The target is ClpS from Cyanophyceae (cyanobacteria), an adapter protein that delivers substrates to the ATP-dependent Clp protease.

Target sequence: MSVETLEKRSTVRKHAPRYRVLLHNDDFNSMEYVVQTLVQTVPAITQPQAVSIMMEAHTNGKALVITCAQEHAEFYCETLRNHGLSSSIEPDD

The binder is a nanobody (VHH) with this starting sequence: QLQLVESGGGLVQAGGSMRLSCAASRNSGIDVMGWHRQAPGKQRELVAKILGSDTDYADSVKGRFTISRDNTKNTVYLQMNSLKVEDTAVYYCAANDLELGQRYWGQGTQVTVSS

Predicted complex (target, then binder):
């Protein structure tokens, strides 16, 4: 059995799917509001990290917020959207 | 809780003017305020926003629309001049509460521009 085959089987059977939570640029929210909302919504993010994420979304149109289990990613994305931010999730293949 | 109540919408002829108002139930904690609009079959789009003395506008309304805020009345205004049929939409007031990290919307007011 090849190393690639073992890794594929192990990944499918041992790990829950992971998802990336993305922040998209928006034209309404202040930078301070975006940073504060990120810190309040995602416990793993520090304020300096939130500033970095906000600046990346501003500059590049989107930024990675966090990679986590699907249920958490859905919760974070929904919560960010409820606070008026633009967010989506995608599989972390 | 923050309540936003829009008023001032209605029917106007192209080339005319109209002023929208949005009264907020409180002033404390409010960050940015602004106006979005949604035309039939279209997505809601930003029209104008104000934070302190800083204003910003969608390209389609620059030079025609002016946003202003009266903090003594907790009210934001949108002065719309040189109206076009394309400005026909439901206009929604929006405000962010920085302290609570929450976005609030009004119920919307219809603006209809007839040719």
């Amino acid at each position: 059995m090849s190393v690639e085959t073992l890794e594929k089987r192990s990944t499918v059977r041992k790990h829950a799917p992971r998802y990336r939570v993305l922040l998209h640029n928006d034209d309404f929210n202040s930078m301070e509001y975006v940073v504060q909302t990120l810190v309040q919504t995602v416990p793993a993010i520090t304020q300096p990290q939130a500033v970095s994420i906000m600046m990346e979304a501003h500059t590049n149109g989107k930024a990675l917020v966090i990679t986590c289990a699907q249920e958490h990613a859905e919760f974070y994305c929904e919560t960010l959207r409820n606070h008026g931010l633009s967010s989506s999730i995608e599989p972390d293949d | 809780q923050l309540q936003l109540v829009e008023s001032g919408g209605g029917l106007v002829q192209a080339g005319g003017s109209m002023r929208l108002s949005c009264a907020a139930s409180r002033n404390s904690g409010i960050d940015v305020m602004g106006w979005h609009r949604q035309a039939p079959g279209k997505q809601r789009e930003l029209v104008a926003k104000i934070l302190g003395s800083d204003t910003d506008y969608a390209d389609s309304v620059k030079g025609r629309f002016t946003i202003s805020r009266d903090n003594t009345k907790n009210t934001v205004y949108l002065q719309m001049n040189s109206l076009k049929v394309e400005d026909t939409a439901v206009y929604y007031c929006a405000a962010n509460d920085l302290e609570l990290g929450q976005r609030y919307w009004g119920q919307g007011t219809q603006v209809t521009v007839s040719s």

The site on ClpS comprises loop residues D27, F28, N29, S30 and G84, together with helix residues E32, Y33, Q36, T37, Q40, N82 and H83. Numbering runs sequentially along each chain and follows no antibody scheme. All structures and effects on binding described here are computed, not measured. Each candidate makes its substitutions in the running best nanobody, which at first is the starting design.

Q: How does N96->Y, in CDR3, compare with the starting design?

A: It ranks far lower. The binder's N96 hydrogen-bonds to target N29 and lies against target F28 and Y33, whereas the tyrosine variant yields no reliable model of the complex. A large ring probably cannot fit where the small amide makes its bond.

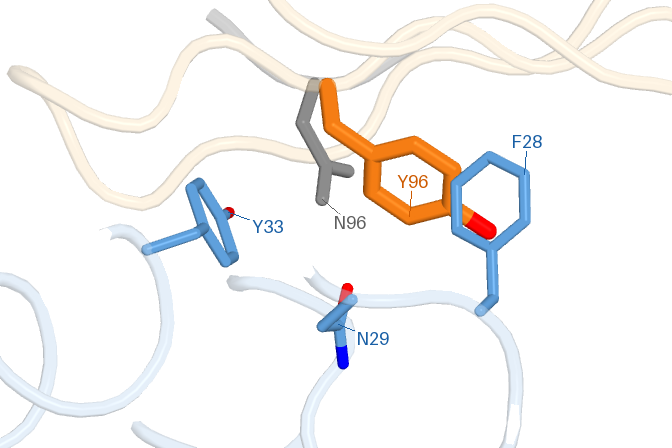
N96->Y is overlaid on the earlier pose near target F28, N29 and Y33, with the old side chain gray, the new one orange and target residues blue. These views use one predicted model apiece and draw its polar contacts as dashes; the discussion ignores those that don't recur across predictions.

Q: What does A95->L, also in CDR3, do?

A: It is predicted to diminish binding sharply. The binder's A95 only grazes target F28, yet with leucine the nanobody has no dependable placement. So slight a contact does not explain the result, though the extra bulk may disturb the base of CDR3.

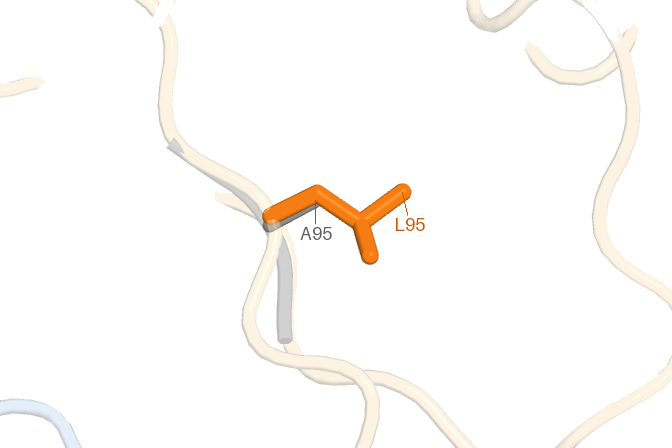
A95->L is overlaid on the earlier pose.

Q: How do V32->T in CDR1 and Q102->M in CDR3 fare together?

A: The pair scores above the starting design and becomes the running best. Threonine, similar in shape to valine, still rests against target F28. Methionine keeps the backbone hydrogen bond to target Y33 and adds packing against target H83, a suitable partner for a flexible nonpolar chain.

Elsewhere, binder E99 gains a backbone hydrogen bond to target Q40, while binder A94 loses its packing with target F28 and binder L98 loses its contacts with target Q36. Neither substitution can be credited alone.

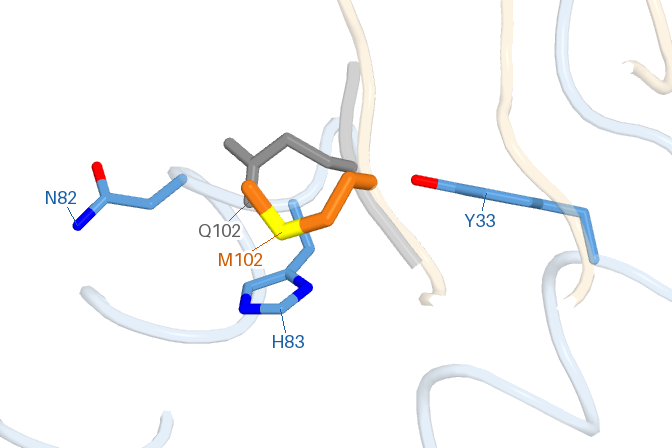
Q102->M is shown with target Y33, N82 and H83.

Q: What follows from R103->Y in CDR3?

A: This candidate is far inferior by the score. The binder's R103 lies against target F28 and G84, hydrogen-bonds to target N29, and bonds through its backbone to target Y33. No convincing complex emerges with tyrosine, whose rigid ring may not fit the space that arginine bends into.

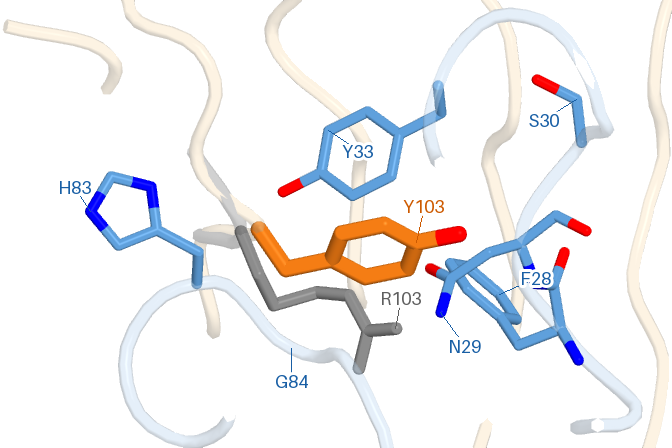
R103->Y is overlaid on the earlier pose among target F28, N29, Y33 and G84.

Q: Where does D31->S, in CDR1, rank?

A: It ranks much lower than the running best. The binder's D31 hydrogen-bonds to target S30, and the serine variant cannot be placed with confidence. Serine can also form hydrogen bonds, but it may lack the reach or charge needed here.

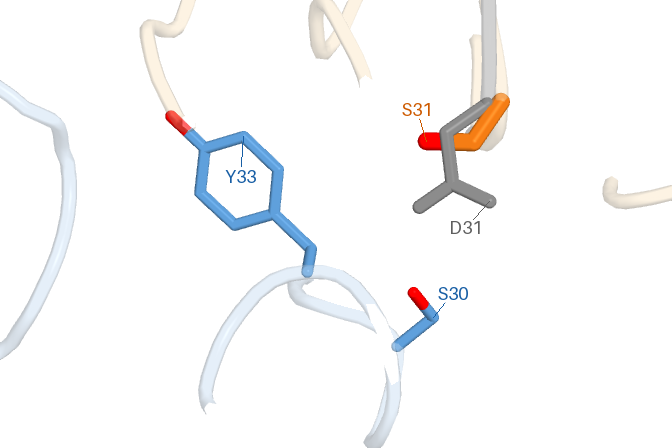
D31->S is overlaid on the earlier pose beside target S30 and Y33.

Q: What happens when R103->G removes a CDR3 side chain?

A: The candidate scores far below the running best, and its position on the target is uncertain. Glycine has nothing to replace arginine's packing against target F28 and G84, and it may also loosen the loop. The position appears to need some bulk.

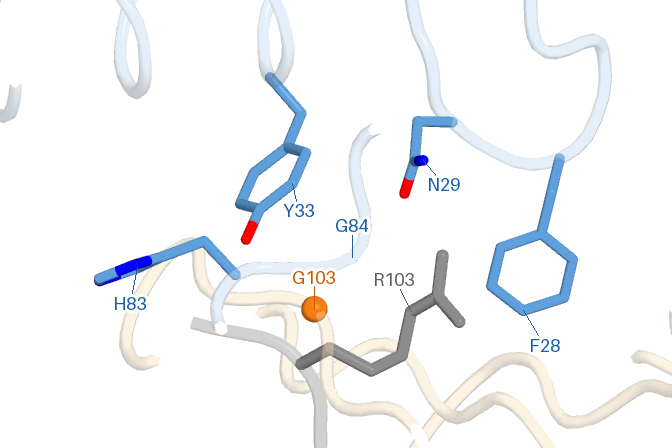
R103->G is shown with target F28, N29, Y33, H83 and G84.

Q: How does the CDR1 substitution T32->N perform?

A: It is predicted to diminish binding greatly. Asparagine keeps threonine's packing against target F28 and adds a hydrogen bond to that residue's backbone. Binder A94 also regains contact with target F28, while binder E99 loses its bond to target Q40. These changes do not readily explain so large a drop, but they show that an added hydrogen bond need not improve a design.

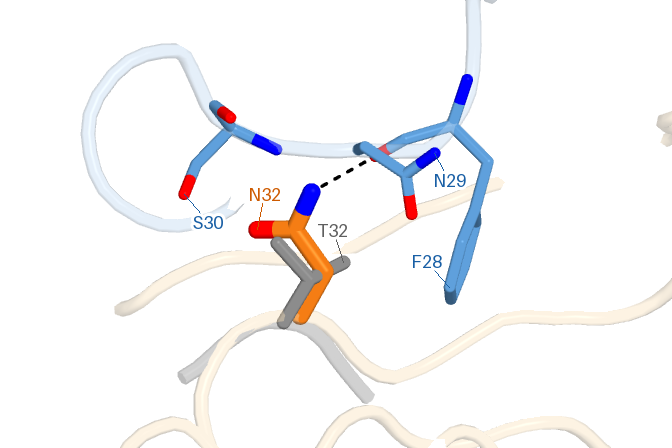
T32->N is shown beside target F28, N29 and S30.

Q: What is the effect of G101->V in CDR3?

A: It is predicted to boost binding and joins the running best. Glycine offers only backbone hydrogen bonds, to target Y33 and H83. Valine keeps the bond to H83, gives up the one to Y33, and nestles against target Y33, Q36, T37 and Q40.

Binder A94 returns to target F28, and binder E99 loses its bond to target Q40. The gain plausibly comes from covering the helix face, where even polar residues offer carbon atoms for a nonpolar group to lean on.

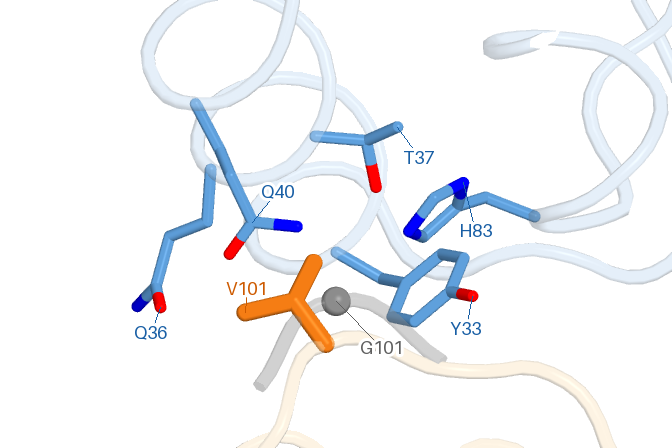
G101->V is shown with target Y33, Q36, T37, Q40 and H83.

Q: How does a candidate with D97->Y in CDR3 score?

A: It scores far below the running best. The binder's D97 has only a glancing contact with target Y33, and tyrosine leaves the complex without a trustworthy model. Direct contacts do not explain this; aspartate may help shape the loop.

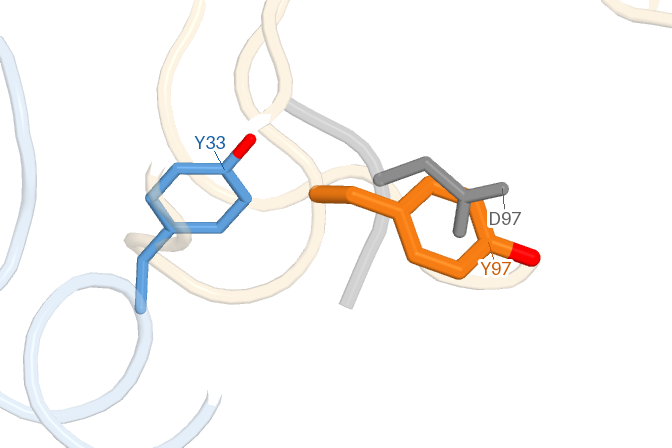
D97->Y is overlaid on the earlier pose near target Y33.

Q: What comes of A94->V, at the start of CDR3?

A: It ranks lower. Alanine sits against target F28, but the larger valine makes no consistent target contact. Binder L46 also loses its packing with target D27, and binder R103 loses a hydrogen bond to the backbone of target G84. The added methyl groups may nudge the two surfaces out of alignment.

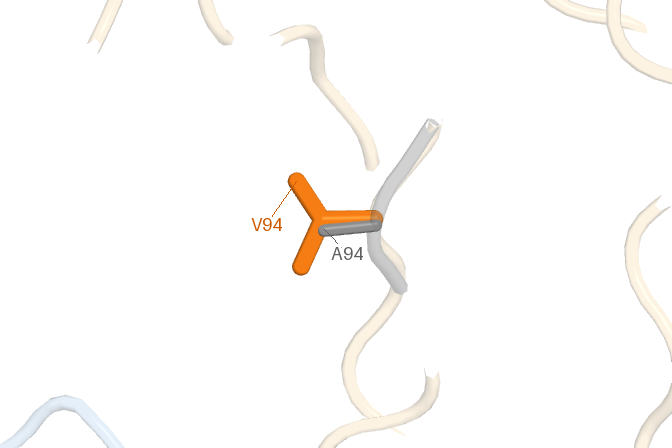
A94->V is shown with the old binder overlaid on the new pose.

Q: How does G34->V, in CDR1, compare with the running best?

A: By the score, it is far inferior. Both glycine and valine merely brush target F28, but the surroundings change. Binder T32 and H36 lose their packing with target F28, as binder L46 does with target D27. Binder L51 gains contact with target S30, while binder D56 comes close to the similarly negative target D27. Valine seems to shift the interface, disrupting the fit around the aromatic ring and introducing repulsion.

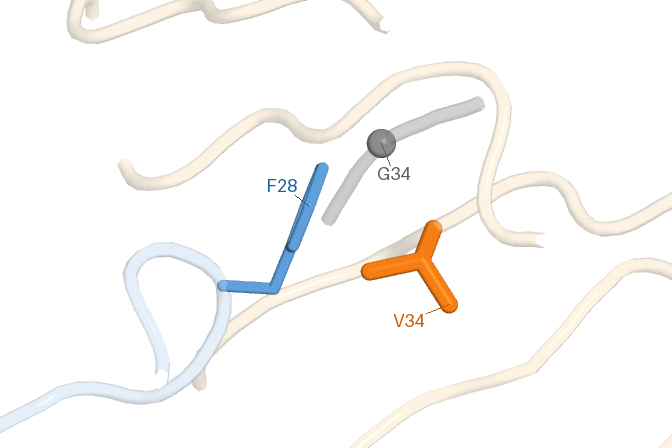
G34->V is shown with target F28.

Q: What results from combining A95->S and M102->V in CDR3?

A: The pair ranks far lower. Binder A95 scarcely meets target F28 and binder M102 leans on target H83, but with both replaced no reliable arrangement is found. Serine adds polarity and valine has less reach than methionine, so either or both could be responsible.

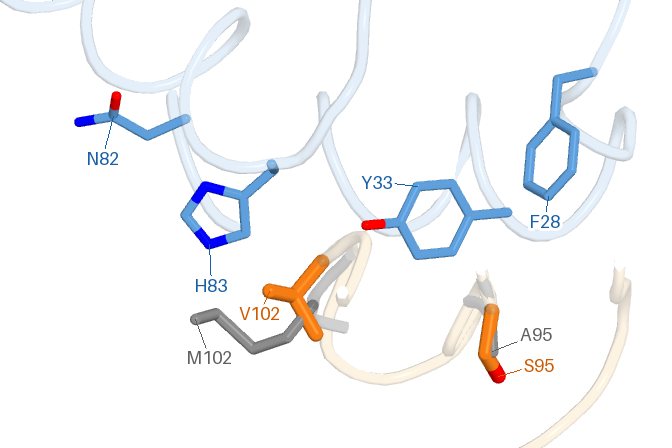
A95->S and M102->V are overlaid on the earlier pose with target F28, Y33, N82 and H83.

Q: How does T32->L fare in CDR1?

A: It scores far below the running best. Threonine rests against target F28, whereas the leucine variant has no credible placement. Valine and threonine both serve here while asparagine and leucine do poorly, which suggests a need for a compact side chain that branches next to the backbone.

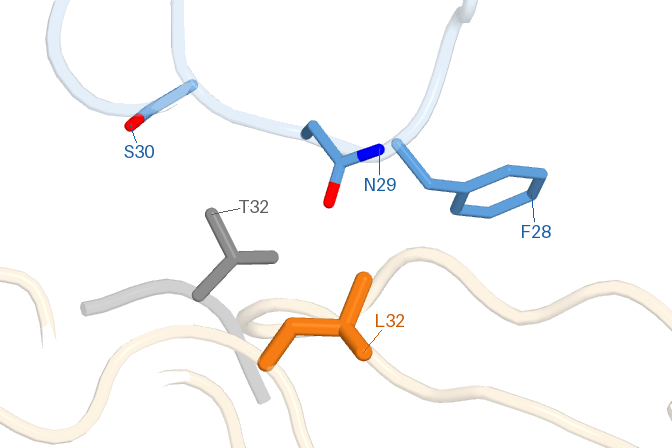
T32->L is shown beside target F28, N29 and S30.

Q: What does R103->L do in CDR3?

A: It is far superior by the score and becomes the running best. Leucine retains the packing against target F28 and G84 and the backbone hydrogen bond to target Y33. It gives up arginine's contact with target H83 and its hydrogen bonds to target N29 and the G84 backbone. Meanwhile, binder N96 trades packing against target F28 for a hydrogen bond to the backbone of target S30.

Given the tyrosine and glycine results, the likely preference is for a medium-sized aliphatic group. Arginine's hydrogen bonds may not repay the cost of drawing its charge out of water.

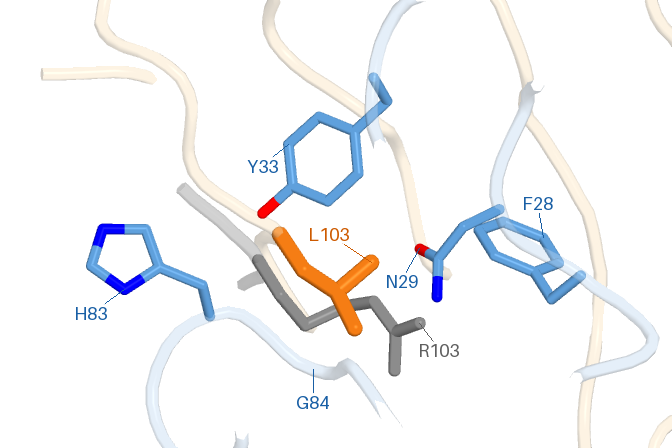
R103->L is shown with target F28, N29, Y33, H83 and G84.

Q: What is predicted for D97->V in CDR3?

A: It is expected to diminish binding substantially. Like aspartate, valine hardly reaches target Y33, but its neighbors shift. Binder L98 and M102 gain backbone hydrogen bonds to target Q36 and Y33, respectively, while binder N96 loses its bond to target S30 and M102 leaves target H83. As with tyrosine, the result suggests that aspartate supports the loop's conformation.

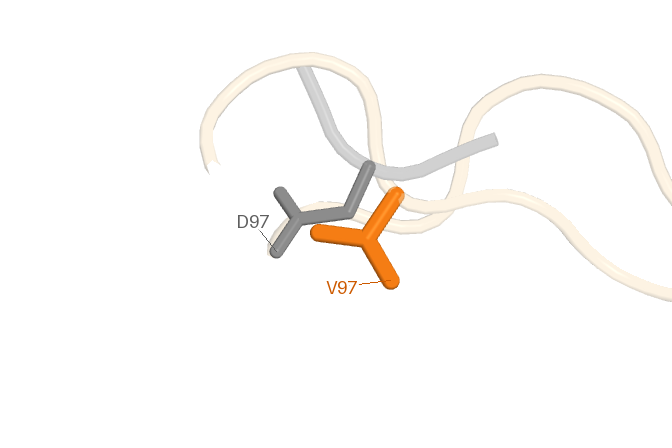
D97->V is shown in close-up.

Q: Where does the CDR3 substitution M102->P rank?

A: It ranks far lower than the running best. Methionine lies against target H83, and with proline the model settles on no clear complex. Proline is short, restricts the backbone and lacks an amide hydrogen, any of which could upset this stretch of the loop.

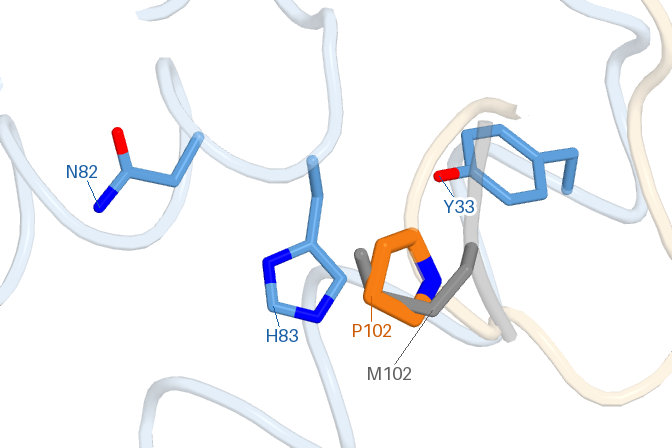
M102->P is overlaid on the earlier pose near target Y33, N82 and H83.

Q: How do N96->I and L103->W, both in CDR3, perform together?

A: They score far below the running best, with no dependable binding geometry. Isoleucine's side chain cannot reproduce asparagine's hydrogen bonds to target N29 and S30, and tryptophan may crowd the space leucine fills beside target F28 and G84. Both ideas agree with earlier candidates, but the two effects cannot be separated.

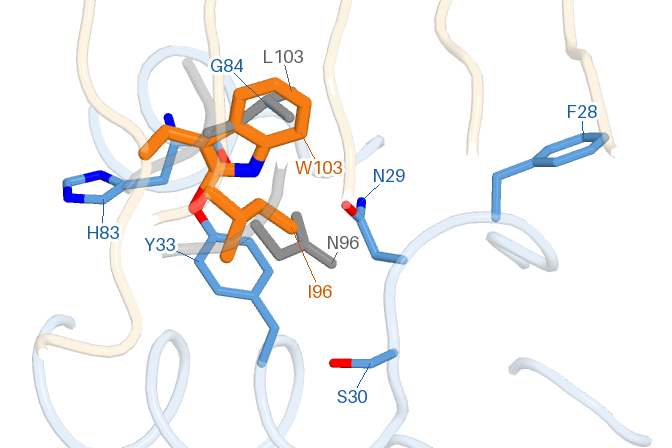
N96->I and L103->W are shown with target F28, N29, S30, Y33 and G84.

The best design overall carries V32->T, G101->V, Q102->M and R103->L. It ranks far higher than the start, and its interface is predicted with confidence.

Final sequence: QLQLVESGGGLVQAGGSMRLSCAASRNSGIDTMGWHRQAPGKQRELVAKILGSDTDYADSVKGRFTISRDNTKNTVYLQMNSLKVEDTAVYYCAANDLELVMLYWGQGTQVTVSS

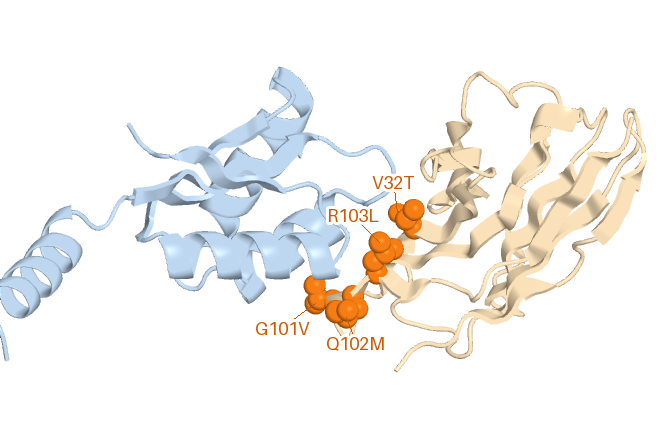
The final complex is shown with the target pale blue, the binder pale orange and the side chains that differ from the start as orange spheres.

Against ClpS, the predictions favor a close fit around target F28, supplied by binder T32, A94, L103 and framework H36. Position 32 suits a small, beta-branched residue, 94 suits alanine, and 103 suits the moderate nonpolar bulk of leucine. Along the target helices, they favor nonpolar CDR3 side chains: L98 against target E32 and Y33, V101 against target Y33, Q36, T37 and Q40, and M102 against target H83.

Polar groups hold the target loop in the model. Binder D31 bonds to target S30, binder N96 to target N29 and S30, and binder K49 to the backbone of target D27, a residue that binder L46 also rests against. The predictions favor keeping these, along with binder G34, A95 and D97, which appear to matter despite little direct contact. They disfavor added bulk at binder positions 34, 94 and 95, serine at 31, asparagine or leucine at 32, tyrosine at 96, proline at 102, and glycine or tyrosine at 103.